Biochemist: The target is the HicB-like antitoxin of toxin-antitoxin system domain-containing protein from Pseudomonadota.

Target sequence: MRYAIVIERAGNNFSGYVPDLPGCVATGATVEETETELLSAIQFHLEGLREDGVAAPAAESIVEYVFVPAQPCAPGDAPQAARP

Starting antibody Fv, with heavy (HC) and light (LC) chains each numbered sequentially: VH: QVQLQESGPGLVKPSETLSLTCTVSGGSISNGIIYWGWIRQPPGKGLEWIGSIDFNGKTYYNPSLKSRVTISVDTSKNQFSLKMNSMTAADTAVYYCARENPLIGPDSKHYATFYIDYWGQGTLVTVSS VL: QSALTQPPSVSGAPGQRVAISCTGSSAYISPRTAVHWYQQLPRTAPKLLIYGNSNRPSGVPDRFSGSQSGTSASLVITGLQPEDEADYFCQSYAYRNNVFVFGTGTKVTVL

In silico complex, binder last:
Amino acid sequence: MRYAIVIERAGNNFSGYVPDLPGCVATGATVEETETELLSAIQFHLEGLREDGVAAPAAESIVEYVFVPAQPCAPGDAPQAARP
Amino acid sequence: QVQLQESGPGLVKPSETLSLTCTVSGGSISNGIIYWGWIRQPPGKGLEWIGSIDFNGKTYYNPSLKSRVTISVDTSKNQFSLKMNSMTAADTAVYYCARENPLIGPDSKHYATFYIDYWGQGTLVTVSS
Amino acid sequence: QSALTQPPSVSGAPGQRVAISCTGSSAYISPRTAVHWYQQLPRTAPKLLIYGNSNRPSGVPDRFSGSQSGTSASLVITGLQPEDEADYFCQSYAYRNNVFVFGTGTKVTVL
């Protein structure tokens, strides 16, 4: 089963969360460390749910990267050698 | 230092809607792991959690209040808000906004849990005709 | 009634020890959950006193301590001071349905 994760810069370190598992979070000095800690938090959370007889939440979130094309130049812009 | 300040009317008529705003200063509301909440306390009584919201707008509500509560967030103003419909005298209380911080263990071996590390000053809301 | 039950009041003389219990079902207090505690001085907002069962935030004296065992948690105040006269609330988070619950509250009186 795959859960989406989000890792954000948080000042001098990183924080990570799981959209489908509220409050399942981790921090780390690097993105890689944060991902590793978040995996541990996910596994521990799911183990607790299993012990309580509660079904794991569905992994429904989808995270995508989209390409955003560059904006075209304003009309009338010329490739001018005005720059040094 | 994070500070939270409630604002809104102190008097609401029965059956009308309460609208409160919490302004956050000394820190950003845009954080993926922090939740923002509303708690109330009737005079001389205990604390009751109303609901919480994350910076993406996902909400969680006290089941006993869910049908008449809406919490929203405005990250551009660093604010979050409470609306509560159909107010009655039983809703007279001090209303607090709060920052809800997740507990992060050294090895991440615990369930998700939240505690409140910063409270607003509270605002008294009286429901009276 | 409430998911977390506390005694309505406890009292002690200055310098003595008082303990406040917080009990609930395993949905709210268990080895995989944590209990947090708040102090509310008269006419003020609550403030965080203990989090994660036993952790003290900066500025909280070490005479305050917390523990959890089974479906019960305890806040202990040693060396009771007059300024400790306040209301104390435990709080938990039910991760199964994402609900915050507060205890019924305990008034500590310093004799």

Structural biologist: All structures and outcomes here are computed predictions, not measurements.

Biochemist: HC p.Lys109Leu replaces a CDR-H3 lysine that has no lasting contact with the target. What's your call: keep, cut or indifferent?

Structural biologist: Indifferent; predicted binding is flat. Leucine finds no partner either. HC His110 gains contacts with target Ser40 and Ala41 while HC Tyr111 lets go of target Gly48 and Asp52, perhaps an even trade. The starting design stays.

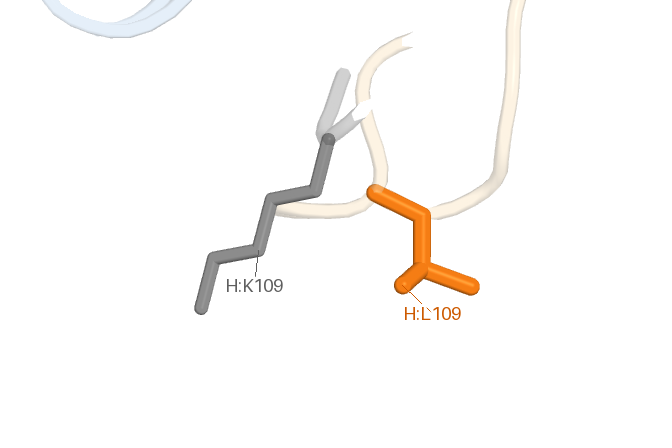
HC p.Lys109Leu, with the old binder laid onto the new pose and no target residue close enough to draw; close-ups show old side chains gray, new ones orange and target residues blue. The close-ups each come from a single predicted structure, whose polar contacts are dashed; some don't hold up in repeat predictions, and the text doesn't count them.

Biochemist: HC Pro106, in the same loop, also lacks a steady contact. Does HC p.Pro106Glu improve, impair or maintain binding?

Structural biologist: It is predicted to improve it, and becomes the best design so far. Glutamate makes no steady contact itself. HC His110 again engages target Ser40 as HC Tyr111 releases its partners, but now HC Ile104 also reaches target Thr27. Removing proline's backbone constraint may let the loop settle better.

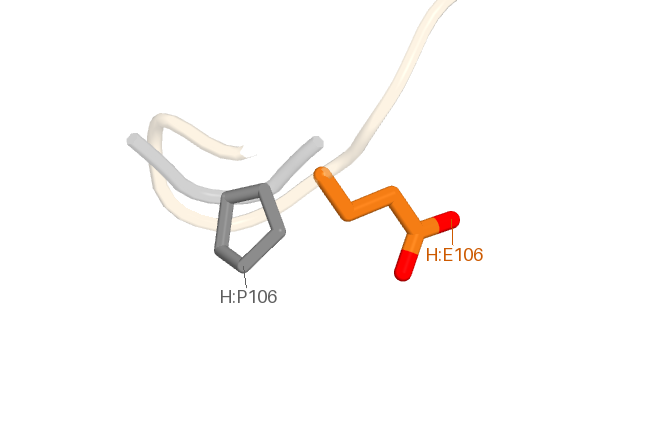
HC p.Pro106Glu, with no target residue close enough to draw.

Biochemist: LC Tyr93, in CDR-L3, only grazes target Pro22. Does LC p.Tyr93Lys make the binder less effective?

Structural biologist: Yes, far less effective in the prediction. Lysine still grazes that proline, but HC Tyr35 and HC Phe114 lose their packing against it, and LC Arg96 loses a salt bridge to target Asp52. The tyrosine ring probably supports its neighbors in a way a flexible, charged chain cannot.

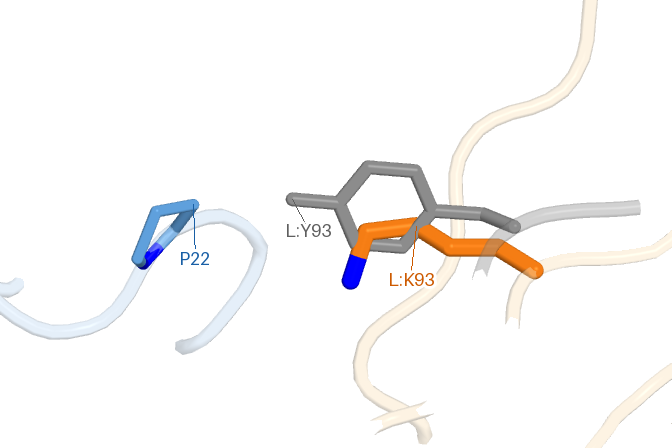
LC p.Tyr93Lys beside target Pro22.

Biochemist: In CDR-H3, Tyr111 now brushes target Gly23 and Phe44, and Ala112 brushes target Gly23 and His45. Would you expect HC p.Tyr111Asp/p.Ala112Asn to loosen the hold?

Structural biologist: Yes, the modelled hold loosens. HC Asp111 lies against target Phe44, while HC Asn112 packs against target Gly23, Cys24 and His45 and hydrogen-bonds to His45 and the Pro22 backbone. However, HC Lys58 loses its salt bridge to target Asp20, and HC His110 leaves target Ser40. A charge beside a hydrophobic ring may be costly, but I can't separate the two swaps.

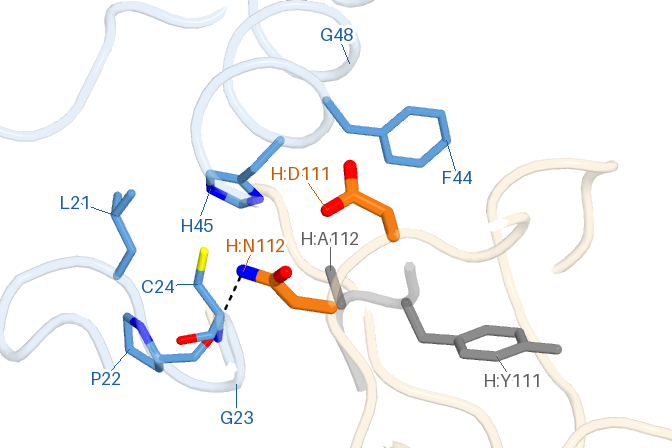
HC p.Tyr111Asp/p.Ala112Asn among target Pro22, Gly23, Cys24, Phe44 and His45.

Biochemist: HC Ile33, in CDR-H1, rests on target Tyr17, and HC Pro102, in CDR-H3, on target Val25. How does predicted affinity change with HC p.Ile33Asp/p.Pro102Ser?

Structural biologist: It falls sharply, and no reliable pose emerges. Both swaps put polar groups against a largely hydrophobic patch on the target's strands, which could cost packing and strand them away from water. Either or both might be responsible.

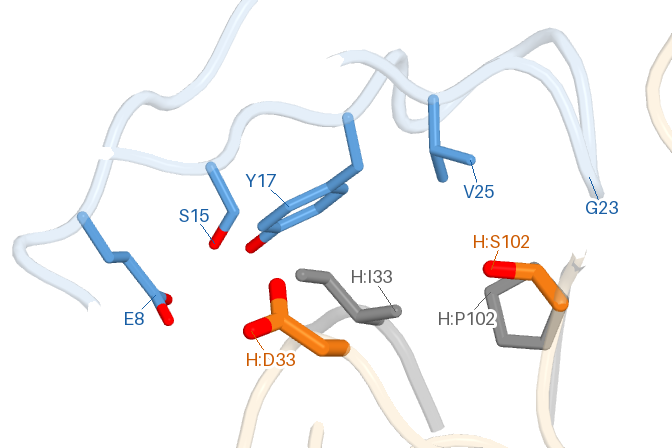
HC p.Ile33Asp/p.Pro102Ser laid onto the earlier design's pose, near target Tyr17 and Val25.

Biochemist: HC Pro102 sits on target Val25, and HC Ser108 hydrogen-bonds to target Glu37. Does the HC p.Pro102Phe/p.Ser108Gln mutant bind more tightly than the best design so far?

Structural biologist: No, it is predicted to bind far less tightly, with a placement too uncertain to read contacts from. Phenylalanine may be too bulky or lose the loop shape that proline sets, but the longer glutamine could contribute too.

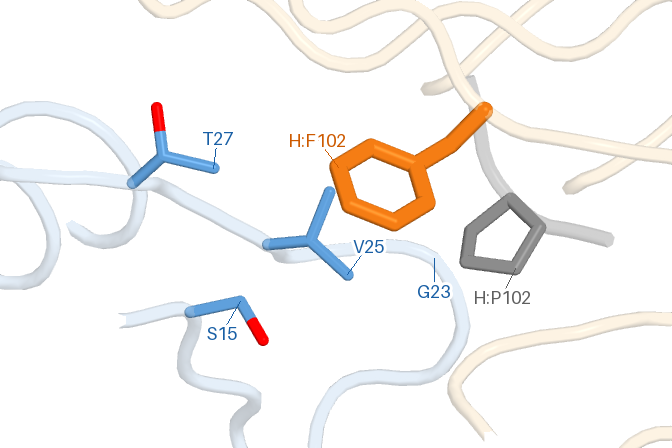
The HC p.Pro102Phe swap near target Ser15, Gly23, Val25 and Thr27.

Biochemist: Back to the isoleucine on target Tyr17. Keep, cut or indifferent for HC p.Ile33Pro?

Structural biologist: Keep; predicted binding improves, making this the best design so far. Proline still packs against that tyrosine, and HC Pro102 adds contact with target Gly23. Proline rings sit well on aromatic faces, and this one may also steady CDR-H1.

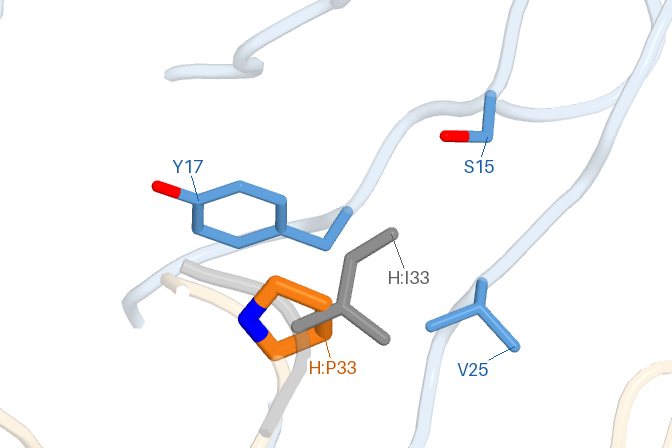
HC p.Ile33Pro beside target Ser15, Tyr17 and Val25.

Biochemist: LC p.Tyr93Ser revisits the tyrosine at the edge of target Pro22. Estimate whether binding improves, suffers or holds.

Structural biologist: It likely suffers badly; the prediction gives no trustworthy pose. With both lysine and serine faring so poorly, I infer that the aromatic ring has a structural role that its slight target contact conceals.

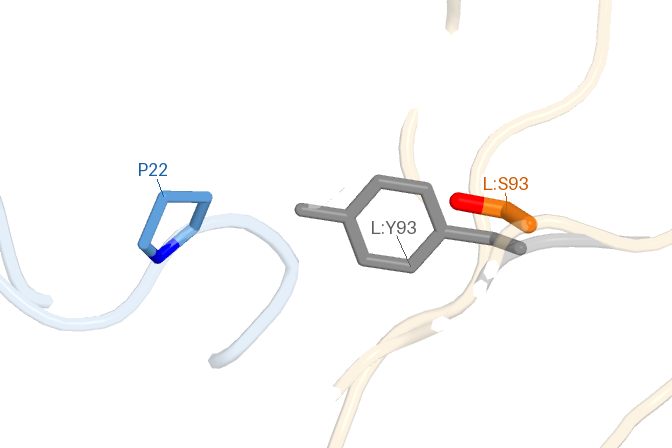
LC p.Tyr93Ser laid onto the earlier design's pose, beside target Pro22.

Biochemist: HC Lys58, in CDR-H2, forms a salt bridge with target Asp20 and hydrogen-bonds to the target's Pro19 backbone. Does HC p.Lys58Tyr render the binder less effective?

Structural biologist: Yes, much less effective by prediction, and its position on the target becomes uncertain. Tyrosine cannot supply a positive charge for the aspartate, so the swap probably removes an anchor on this target loop.

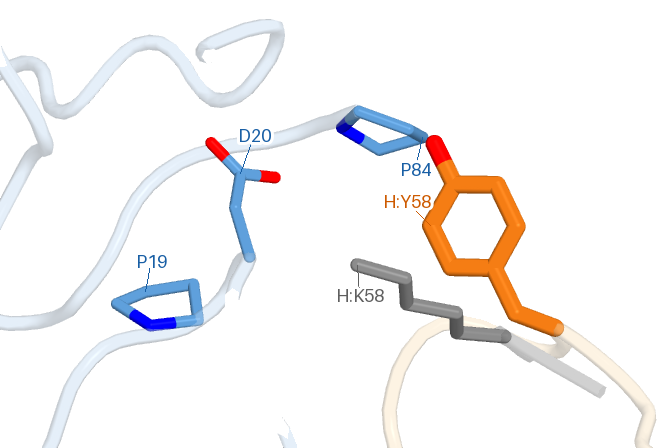
HC p.Lys58Tyr with target Pro19, Asp20 and Pro84.

Biochemist: HC Pro33 now packs against target Tyr17. Would HC p.Pro33Trp loosen the binder's grip?

Structural biologist: Yes, the predicted grip loosens. Tryptophan spreads over target Ser15, Tyr17, Val25 and Thr27, while HC Lys58 loses its bond to the target's Pro19 backbone. Covering more surface apparently doesn't make up for proline's compact, rigid fit.

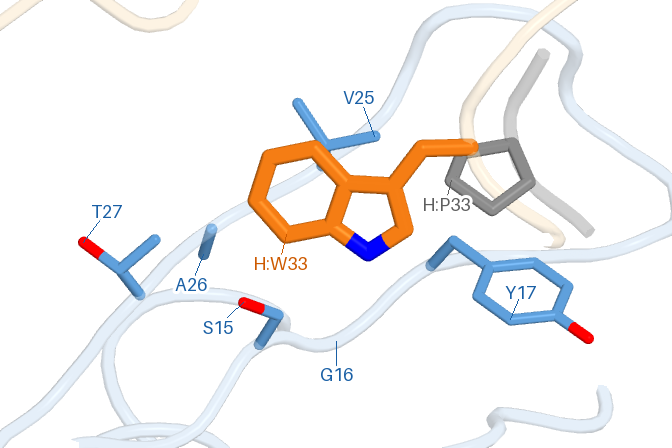
HC p.Pro33Trp with target Ser15, Tyr17, Val25 and Thr27.

Biochemist: Next door, HC Gly32 makes only glancing contact with target Tyr17. Describe the change in predicted affinity from HC p.Gly32Gln.

Structural biologist: Predicted affinity falls. Glutamine packs against the tyrosine, but HC Lys58 loses its bond to target Pro19 and HC Pro102 leaves target Gly23. Glycine may allow a backbone shape or close approach that a side chain hinders.

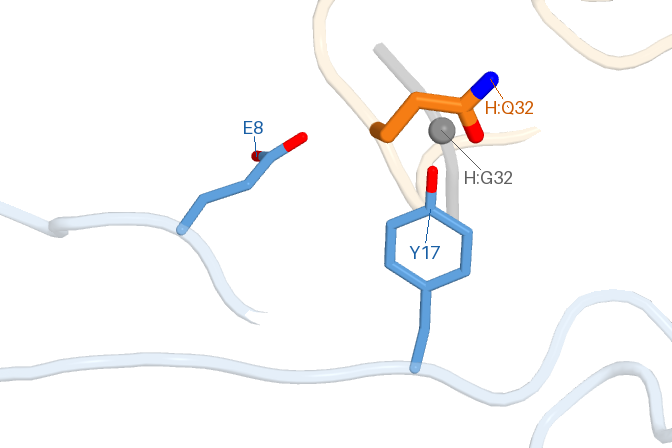
HC p.Gly32Gln near target Glu8 and Tyr17.

Biochemist: HC Ile104 lies on target Val25 and Thr27, and HC Ala112 just reaches target Gly23 and His45. Does HC p.Ile104Tyr/p.Ala112Ser bind more tightly than the best design so far?

Structural biologist: Yes, more tightly in the model, so it takes over. HC Tyr104 covers target Ser15, Val25, Ala26 and Thr27, and HC Ser112 hydrogen-bonds to target His45. Three contacts go: HC Lys58 with target Pro19, HC Pro102 with target Gly23, and the salt bridge from LC Arg32 to target Glu47. A flat ring plausibly suits the strands, and a small hydroxyl the histidine, though neither swap can be credited alone.

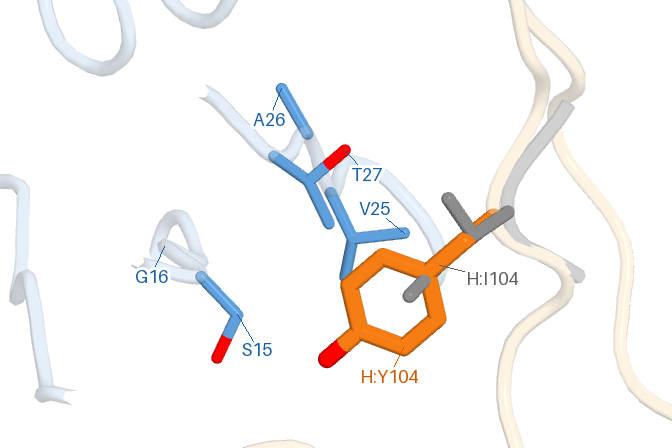
The HC p.Ile104Tyr swap over target Ser15, Val25, Ala26 and Thr27.

Biochemist: HC p.Gly32Leu returns to the glycine skimming target Tyr17. Keep, cut or indifferent?

Structural biologist: Cut; predicted binding worsens. Leucine packs on the tyrosine and LC Arg32 regains its salt bridge to target Glu47, so the contacts don't explain the decline. Polar and hydrophobic replacements both lose ground, suggesting that glycine's size or backbone freedom matters.

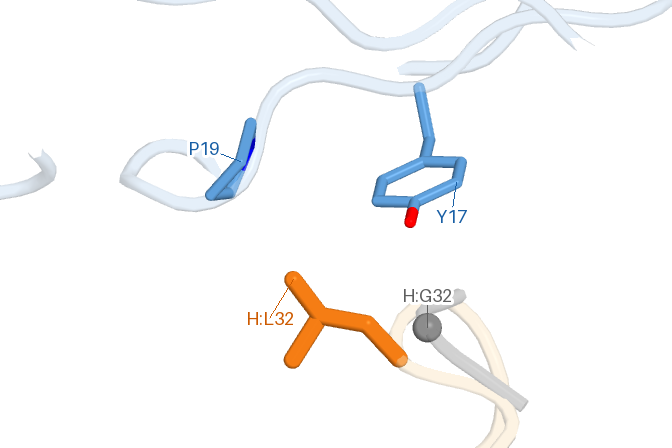
HC p.Gly32Leu near target Tyr17 and Pro19.

Biochemist: HC Pro102 still rests on target Val25. Does HC p.Pro102Thr improve, impair or maintain binding?

Structural biologist: It is expected to impair it. Threonine keeps that contact, and HC Thr113 gains a backbone-to-backbone hydrogen bond with target Gly23. But HC Ser108 and HC His110 lose their hydrogen bonds to target Glu37 and Ser40. Proline may orient the rest of CDR-H3 toward the helix, which would also fit the paired mutants carrying serine or phenylalanine here.

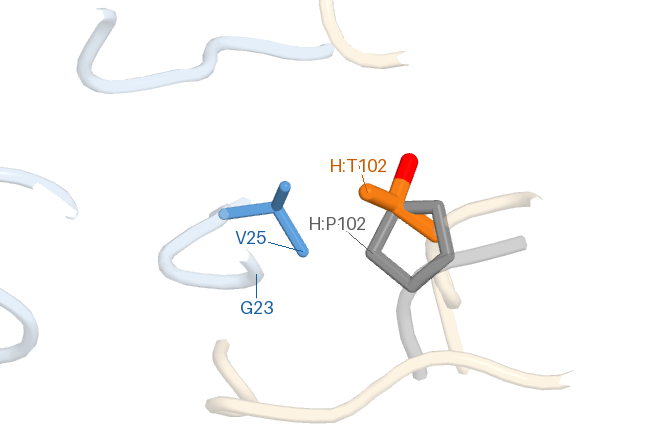
HC p.Pro102Thr beside target Gly23 and Val25.

Biochemist: HC Ser108 hydrogen-bonds to target Glu37. Is the binder less effective with HC p.Ser108Gly?

Structural biologist: No, it is predicted to be about equally effective, so serine stays. Glycine loses the bond and scarcely reaches the glutamate. That bond seems to add little, perhaps because water can replace it.

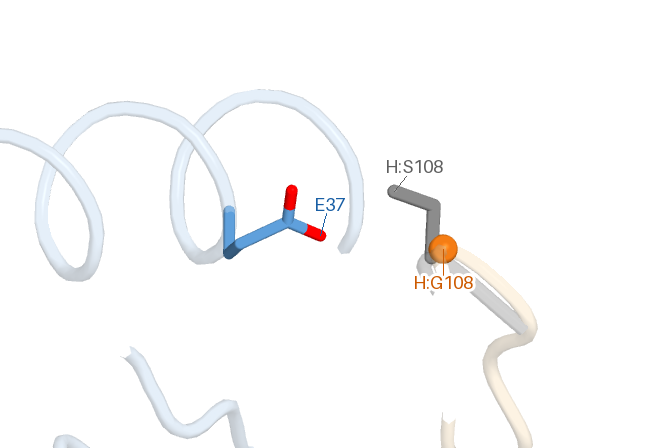
HC p.Ser108Gly beside target Glu37.

Biochemist: LC Ala94, in CDR-L3, has no persistent target contact. Would you expect LC p.Ala94Gly to loosen the hold?

Structural biologist: No, the computed hold is essentially unchanged, and the swap isn't carried forward. Glycine makes no steady contact either, so the methyl group appears dispensable, unlike the ring of neighboring LC Tyr93.

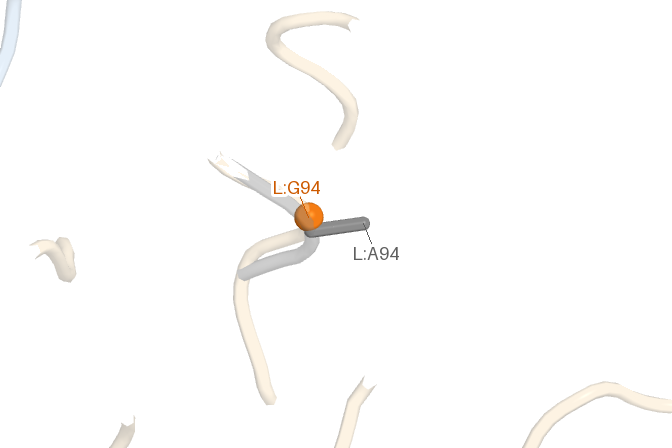
LC p.Ala94Gly, with no target residue close enough to draw.

Biochemist: Neither HC Glu100, in CDR-H3, nor LC Ala94 steadily touches the target. What happens to predicted affinity with HC p.Glu100Leu/LC p.Ala94Gly?

Structural biologist: It holds about steady, so neither swap is kept. Both new residues stay clear of the target, though LC Arg32 packs against target Glu47 and restores their salt bridge. Since the glycine is neutral alone, the leucine probably matters little too.

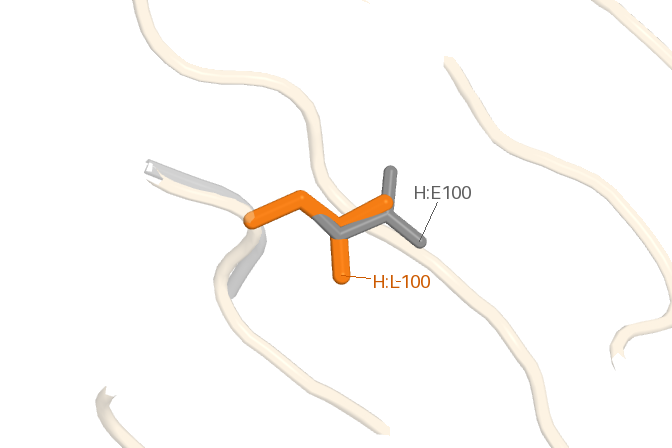
The HC p.Glu100Leu swap, with no target residue close enough to draw.

Biochemist: Which design is best overall?

Structural biologist: The one carrying HC p.Ile33Pro/p.Ile104Tyr/p.Pro106Glu/p.Ala112Ser. It is predicted to bind far better than the start, with a confidently modelled interface.

Final sequence: VH: QVQLQESGPGLVKPSETLSLTCTVSGGSISNGPIYWGWIRQPPGKGLEWIGSIDFNGKTYYNPSLKSRVTISVDTSKNQFSLKMNSMTAADTAVYYCARENPLYGEDSKHYSTFYIDYWGQGTLVTVSS VL: QSALTQPPSVSGAPGQRVAISCTGSSAYISPRTAVHWYQQLPRTAPKLLIYGNSNRPSGVPDRFSGSQSGTSASLVITGLQPEDEADYFCQSYAYRNNVFVFGTGTKVTVL

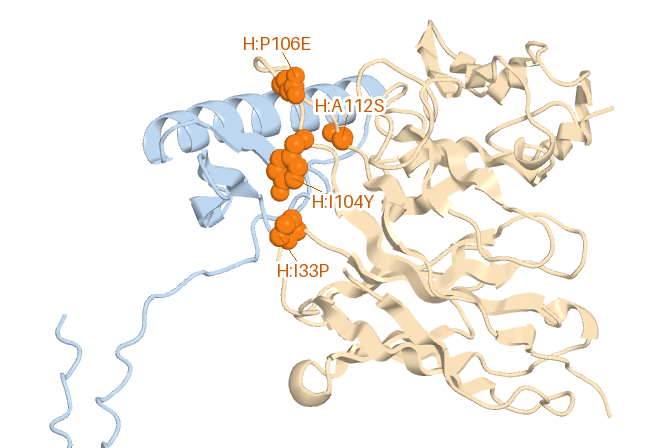
The whole final complex, with the target pale blue, the binder pale orange and side chains that differ from the start as orange spheres.

Biochemist: So what does this target want from a binder?

Structural biologist: On its strands, the predictions favor well-fitted rings: HC Pro33 on target Tyr17, HC Pro102 on target Val25, and HC Tyr104 across target Ser15 and Val25 to Thr27. At its loops, they favor a positive charge, HC Lys58, opposite target Asp20, and the aromatic HC Tyr35, Tyr60 and Phe114 around target Pro22, apparently supported by LC Tyr93.

The helical surface takes mixed chemistry. HC His110 meets target Ser40, Ala41 and Phe44, and the small, polar HC Ser112 bonds to target His45. LC Arg32 pairs with target Glu51, LC Tyr95 covers target His45, Gly48 and Leu49 and bonds to Asp52, and LC Arg96 rests on target Val54 just beyond. Those three LC residues are never swapped, so their importance is inferred from contacts alone.

The predictions also favor glutamate over proline at HC 106, away from the target. They argue against adding a side chain at HC 32, putting tryptophan at HC 33, or replacing HC Lys58, HC Pro102 or LC Tyr93. Above all, avoid chasing extra contacts at the expense of residues that seem to hold the loops in shape.